Mutating a nanobody against Bacteroidota Peptidase E

The target was Peptidase E from Bacteroidota, possibly a single domain of it. The site lay mostly on β-strands, where isoleucine and aromatic side chains sat among several acidic ones. All structures and binding effects described here were computed, and none was measured.

Target: MKKSFLLGFILLLVFQANAHKFYTSITDINYNSNSNSLEIIMKFFIDDFELAIKEKYNQPISLSLDESDSLVEAYLDSGFKIFSKKKEYKSTYIGKEADKDYLWVYIEILNFKPKEENYIENKLLTEVFEDQTHQINFDFNSSMKTFTLSKGSPKAYLDIN

Starting nanobody: QVQLVESGGGSVQAGGSLRLSCAASGVTRFILRMGWFRQAPGKQREFVAAIRWQGGSTYYADSVKGRFTITRDNAKNTMYLQMDSLKPEDTAVYYCNAQRLSRGRGVADYWGQGTQVTVSS

Numbering runs sequentially along each chain, not by an antibody scheme. In the starting model, the nanobody's F30 lay against target E39, I41, I94 and Y106, while its R29, R33, R52, R103 and R105 formed salt bridges with acidic residues. A script chose the mutations, all in the nanobody. Each mutant was compared with the parent sequence, meaning the best design up to that point.

1. As a result of G55→F/R103→N, much predicted affinity was lost. No reliable pose emerged. G55 in CDR2 had only grazed target W104, and R103 in CDR3 had paired with target E108. Asparagine cannot supply that charge, and phenylalanine may have crowded the loop, but the effects could not be separated.

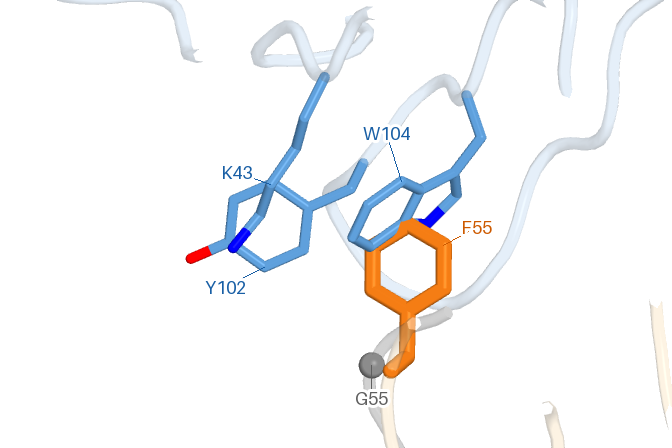
G55→F, laid onto the parent's pose near target K43, Y102 and W104, with the old side chain gray, the new one orange and target residues blue. In every panel, a dashed line is a polar contact in that particular model; a bond that most other predictions lack is treated as absent in the text.

2. The R33→K/Q54→V/S102→E mutant's modelled grip was far looser than before. In CDR1, the shorter K33 did not keep arginine's salt bridge to target E97. In CDR2, V54 still touched target I41 and W104 but no longer reached Y106. E102 in CDR3 made no lasting contact, where serine had brushed target I94.

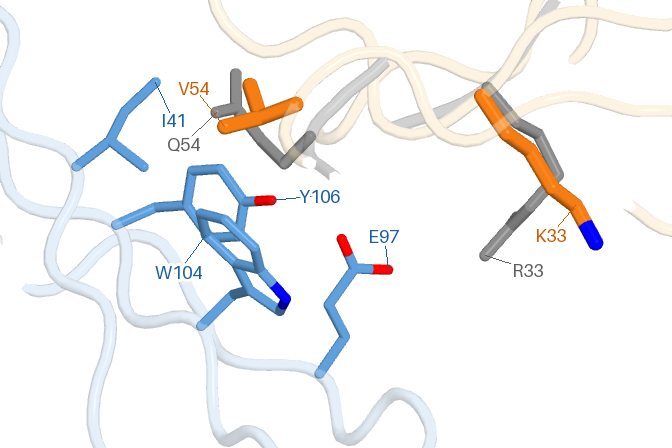
Q54→V and R33→K with target I41, E97, W104 and Y106.

3. My read on F30→I/G55→L/S102→K was a large loss in predicted affinity. In CDR1, I30 kept target E39 and Y106 but gave up I41 and I94, suggesting that it covered the patch less well than a ring. L55 reached target E97 and W104, while K102 stayed peripheral. The pose shifted, and the nanobody's R29 lost its salt bridge to target E39.

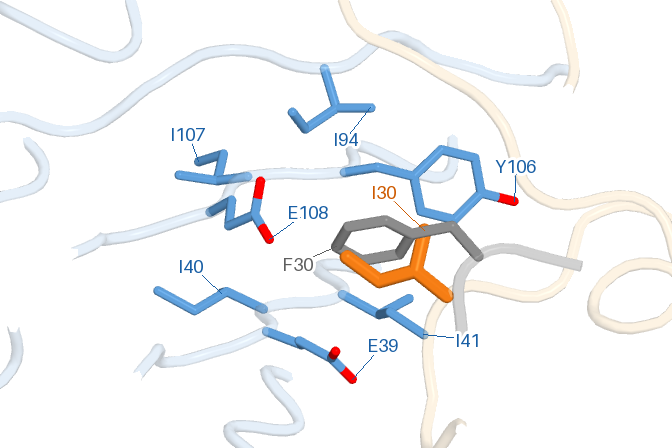
F30→I with target E39, I41, I94 and Y106.

4. Due to R52→P/S57→N/L101→V, the computed interaction was severely undermined. The model could not settle on a pose. In CDR2, R52 had paired with target E97 and D99, which proline cannot do, and S57 had hydrogen-bonded to target D99 and K100. In CDR3, L101 had covered target I94, G95 and Y106, perhaps beyond valine's reach.

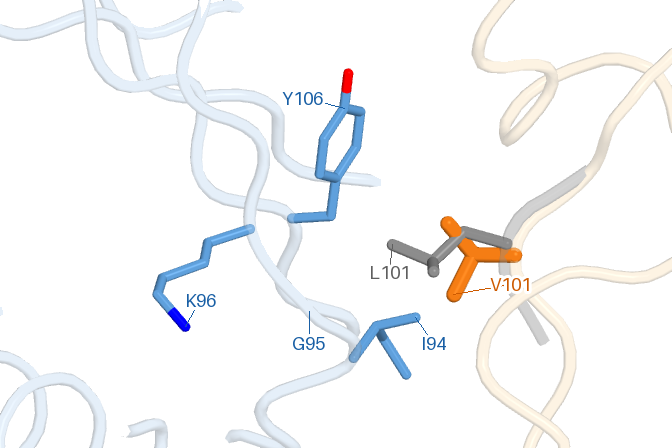
L101→V, laid onto the parent's pose beside target I94, G95 and Y106.

5. When it came to F30→K/S57→W, predicted binding got much worse. With no dependable pose, I could only reason from the parent. Lysine would bring a charge to the largely hydrophobic patch at target I41, I94 and Y106, and tryptophan would put bulk where serine had bonded to target D99 and K100.

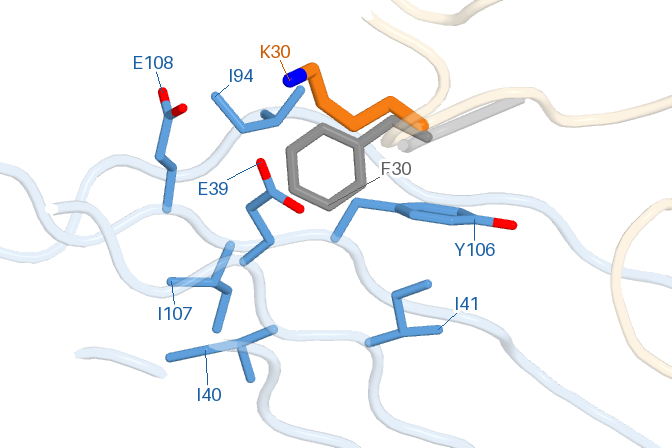
F30→K, laid onto the parent's pose among target E39, I41, I94 and Y106.

6. Following F30→Y/Q54→V/Y59→A, the nanobody was expected to bind far less tightly. Its placement was again uncertain. Y59 in CDR2 had hardly met target D99, so I suspected the other mutations more: one added a hydroxyl to the central ring, and the other shortened a side chain spanning target I41, W104 and Y106.

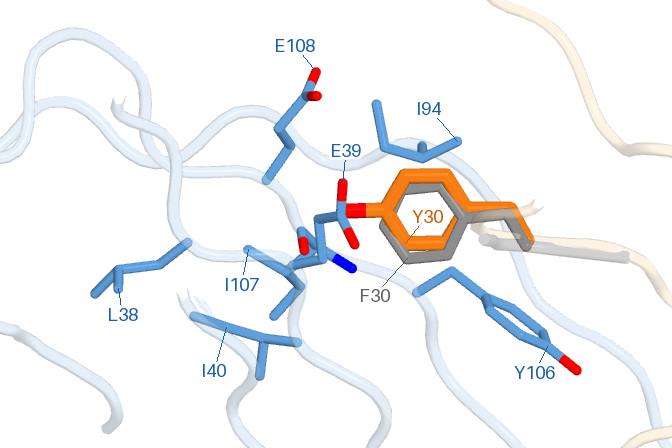
F30→Y, laid onto the parent's pose near target E39, I94, Y106 and E108.

7. With F30→L/R33→H/G55→S, predicted affinity fell sharply. There was no trustworthy pose to inspect. Leucine lacks phenylalanine's flat face, and histidine, short and mostly neutral, is a poor substitute for arginine opposite target E97. Serine could also have restricted the backbone at position 55.

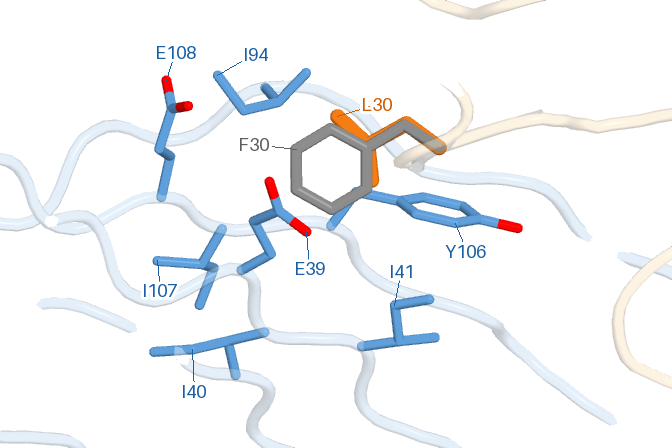
F30→L, laid onto the parent's pose among target E39, I41, I94 and Y106.

8. The R29→L/L32→N/R103→K mutant's computed hold was looser than the parent's. In CDR1, L29 touched target N30, E39 and I41 without arginine's hydrogen bond or salt bridge, and the new asparagine only skimmed target E97 and Y106. K103 lost the pairing with target E108. The nanobody's R100 picked up target E39, but its R33 and R52 lost bridges to E97 and D99, respectively.

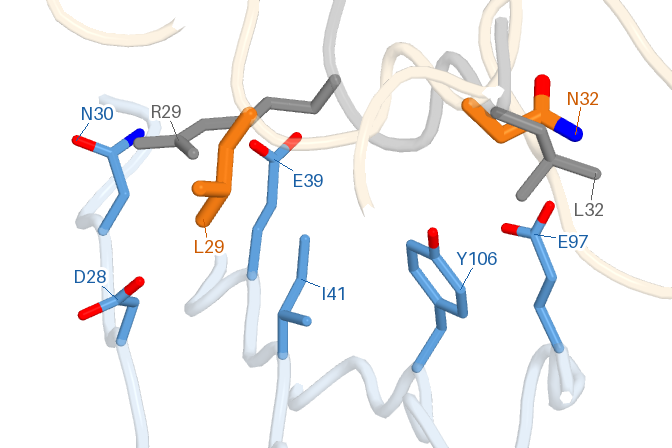
R29→L and L32→N with target N30, E39, I41, E97 and Y106.

9. I read R29→K/F30→Y/G55→M as a probable large loss in computed affinity. No convincing pose was found. The mutations altered the arginine at target N30 and E39, the neighbouring ring and the glycine beside target W104 all at once, so none could be singled out.

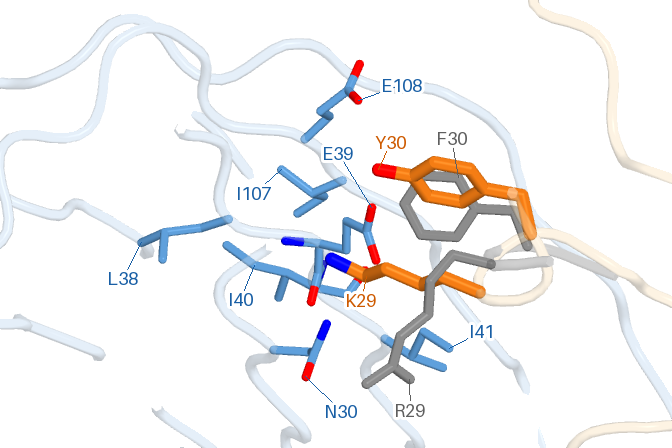
F30→Y and R29→K, laid onto the parent's pose near target N30, E39, I41 and E108.

10. Owing to F30→P/Y59→S, the modelled interaction was weakened. The nanobody took a different pose, with P30 against target I94, G95 and Y106 and away from E39 and I41. S59 lost tyrosine's marginal contact with target D99. Proline's small ring probably could not span the patch that phenylalanine had.

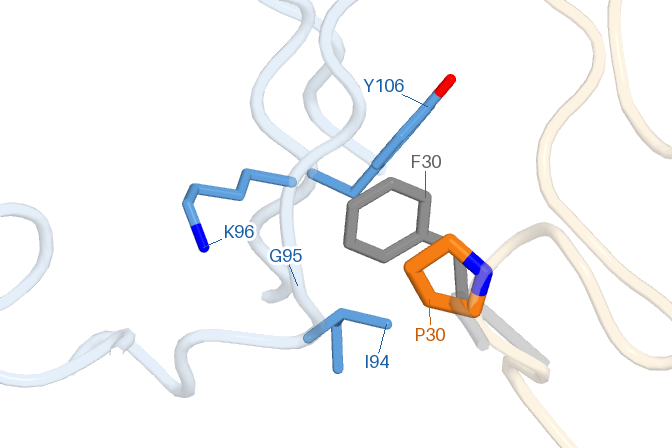
F30→P with target I94, G95, K96 and Y106, the parent laid onto the new pose.

11. As for L32→I/Q54→R, predicted binding got better, and this mutant became the parent sequence. I32 kept target Y106 but not E97, and R54 kept W104 but not I41 or Y106. The nanobody's R52 also lost its salt bridge to target D99. However, the backbones of G55 and S57 gained hydrogen bonds to target K100 and D99, respectively. The benefit may have come from better seating of CDR2, though neither mutation was tested alone.

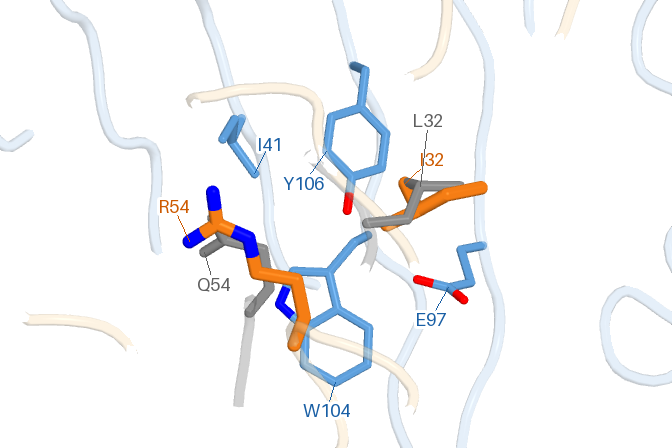
Q54→R and L32→I with target I41, E97, W104 and Y106.

12. After R29→K/R105→K, the nanobody was predicted to bind about as tightly as the parent sequence, which was retained. K29 still lay against target N30 and E39, without the hydrogen bond or salt bridge. In CDR3, K105 kept target D69 and Y93 but lost the parent's bridge to E73. Those polar links seemed dispensable here.

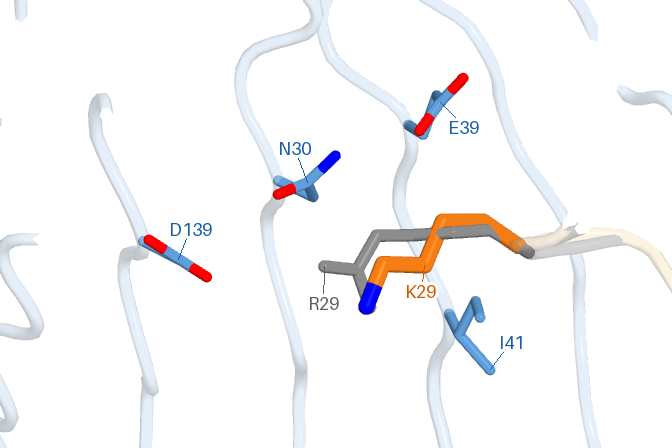
R29→K with target N30, E39, I41 and D139.

13. With R29→K/G104→T/R105→K, computed affinity was essentially neither gained nor lost, and the parent stayed. K29 behaved as before, and neither glycine nor threonine at CDR3 position 104 engaged the target. This time K105 kept the bridge to target E73 and let go of D69 and Y93, suggesting a loosely held edge of the interface.

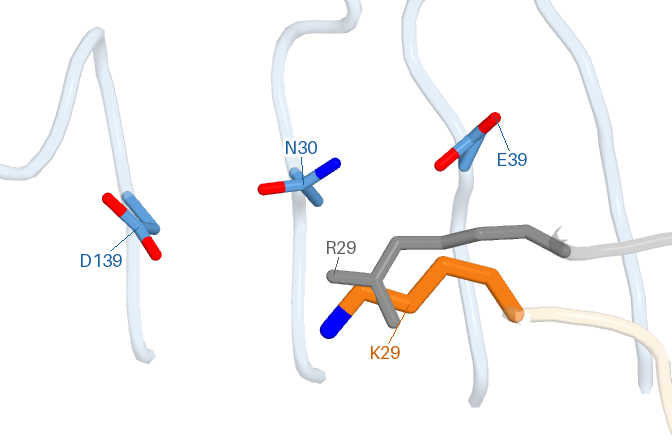
R29→K with target N30, E39 and D139.

14. The F30→Y/R54→V mutant's predicted grip was much weaker. The pose changed: Y30 lay against target I94, G95 and Y106 and hydrogen-bonded to the K96 backbone, leaving E39 and I41. V54 lost arginine's contact with target W104. The new hydrogen bond apparently did not make up for the rearrangement.

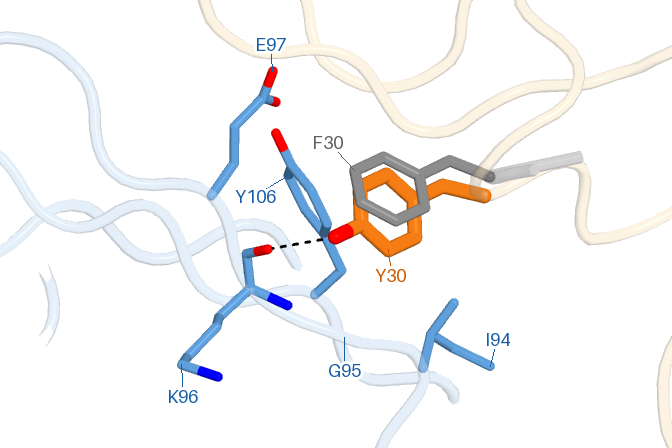
F30→Y with target I94, G95, K96 and Y106, the parent laid onto the new pose.

15. My reading of V27→T/S102→E/R105→K was a gain in predicted affinity, and all three mutations passed into the parent sequence. The contacts did not explain it. In CDR1, T27 grazed target N32 where valine had grazed E39. E102, like serine, only brushed target I94, and K105 no longer held D69, Y93 or E73.

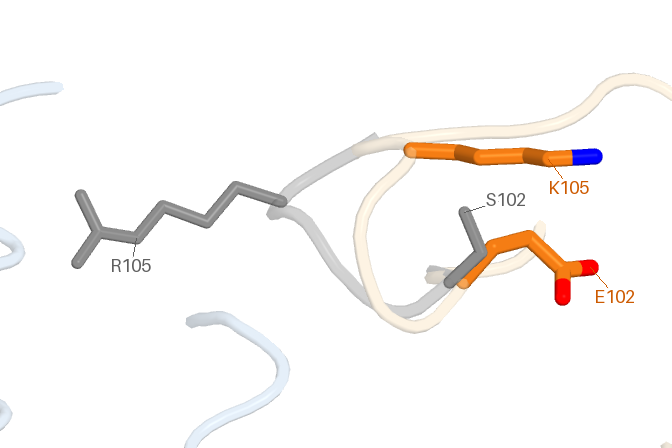
R105→K and S102→E, the parent laid onto the new pose, with no target residue close enough to draw.

16. Because of R29→K/R54→K, the modelled interaction was badly undermined. In a different pose, K29 left target N30, E39 and D139 and only skimmed K96. K54 left target W104 for T92 and the Y93 backbone. Since K29 had been tolerated in the previous parent, I suspected position 54, where arginine's flat guanidinium may suit tryptophan better than lysine's amine does.

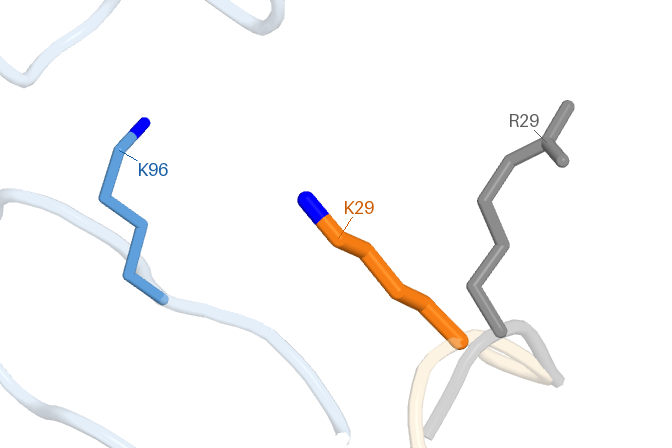
R29→K near target K96, the parent laid onto the new pose.

17. Turning to T27→Y/F30→I, computed binding got far worse. Y27 reached target E39, where threonine had only grazed target N32. I30 kept target I94 and Y106 but lost E39, I41 and E108. As in mutant 3, isoleucine covered less of the site, which probably contributed.

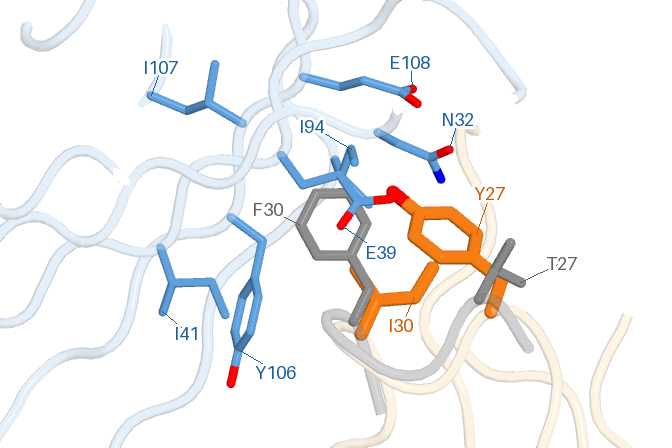
F30→I and T27→Y with target N32, E39, I41, I94, Y106 and E108.

18. Following S57→G/L101→I, the nanobody was expected to bind less tightly. G57 lost serine's side-chain and backbone hydrogen bonds to target D99, and the backbones of G55 and G56 released target K100 and D99. I101 kept target G95 and Y106 and added K96. The nanobody's R52 regained its bridge to D99, while R103 lost its own to E108. A loosened CDR2 seemed the likeliest cause.

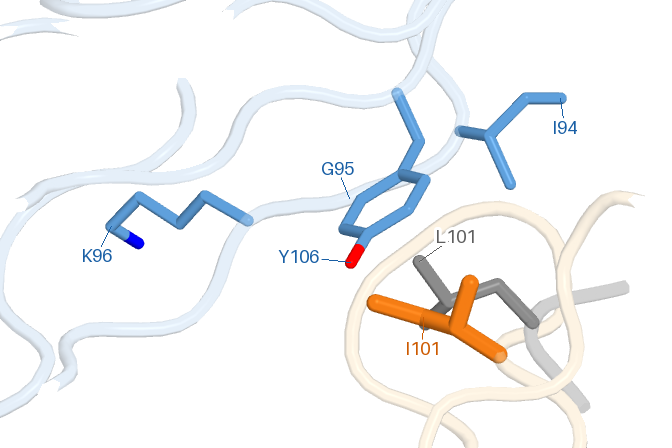
L101→I with target I94, G95, K96 and Y106.

The best design was mutant 15, carrying V27→T/L32→I/Q54→R/S102→E/R105→K relative to the start. It was predicted to bind far better than the starting nanobody, with a confidently modelled interface.

Final nanobody: QVQLVESGGGSVQAGGSLRLSCAASGTTRFIIRMGWFRQAPGKQREFVAAIRWRGGSTYYADSVKGRFTITRDNAKNTMYLQMDSLKPEDTAVYYCNAQRLERGKGVADYWGQGTQVTVSS

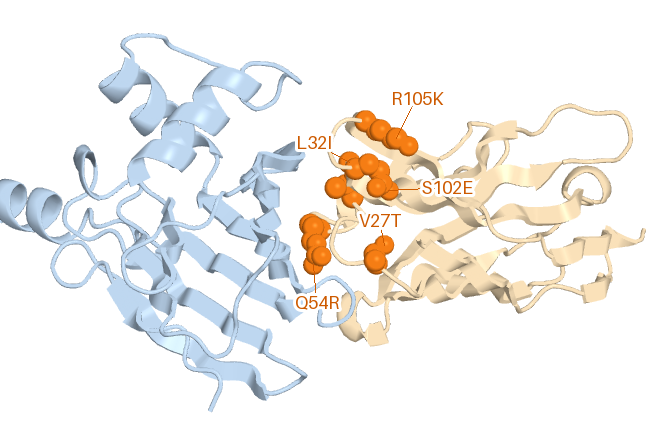
The whole final complex, with the target pale blue, the nanobody pale orange and side chains that differ from the start as orange spheres.

The predictions favored phenylalanine at nanobody position 30, spanning target E39, I41, I94, Y106 and E108. Every mutant that replaced it fared worse, although each carried other mutations too. Beside it, they favored aliphatic I32 and L101 against target Y106. Around this core, the best model placed arginines opposite acids: R33 and R52 at target E97, R103 at E108, and R29 at E39 and D139, though lysine was sometimes tolerated at 29.

In CDR2, the predictions favored R54 against target W104, with G55, G56 and S57 hydrogen-bonding to target D99 and K100. They argued against valine or lysine at 54, side chains at 55 and replacing S57, again from combined mutations only. Nanobody positions 27, 102, 104 and 105 looked more forgiving, and the favored design made little or no contact through them.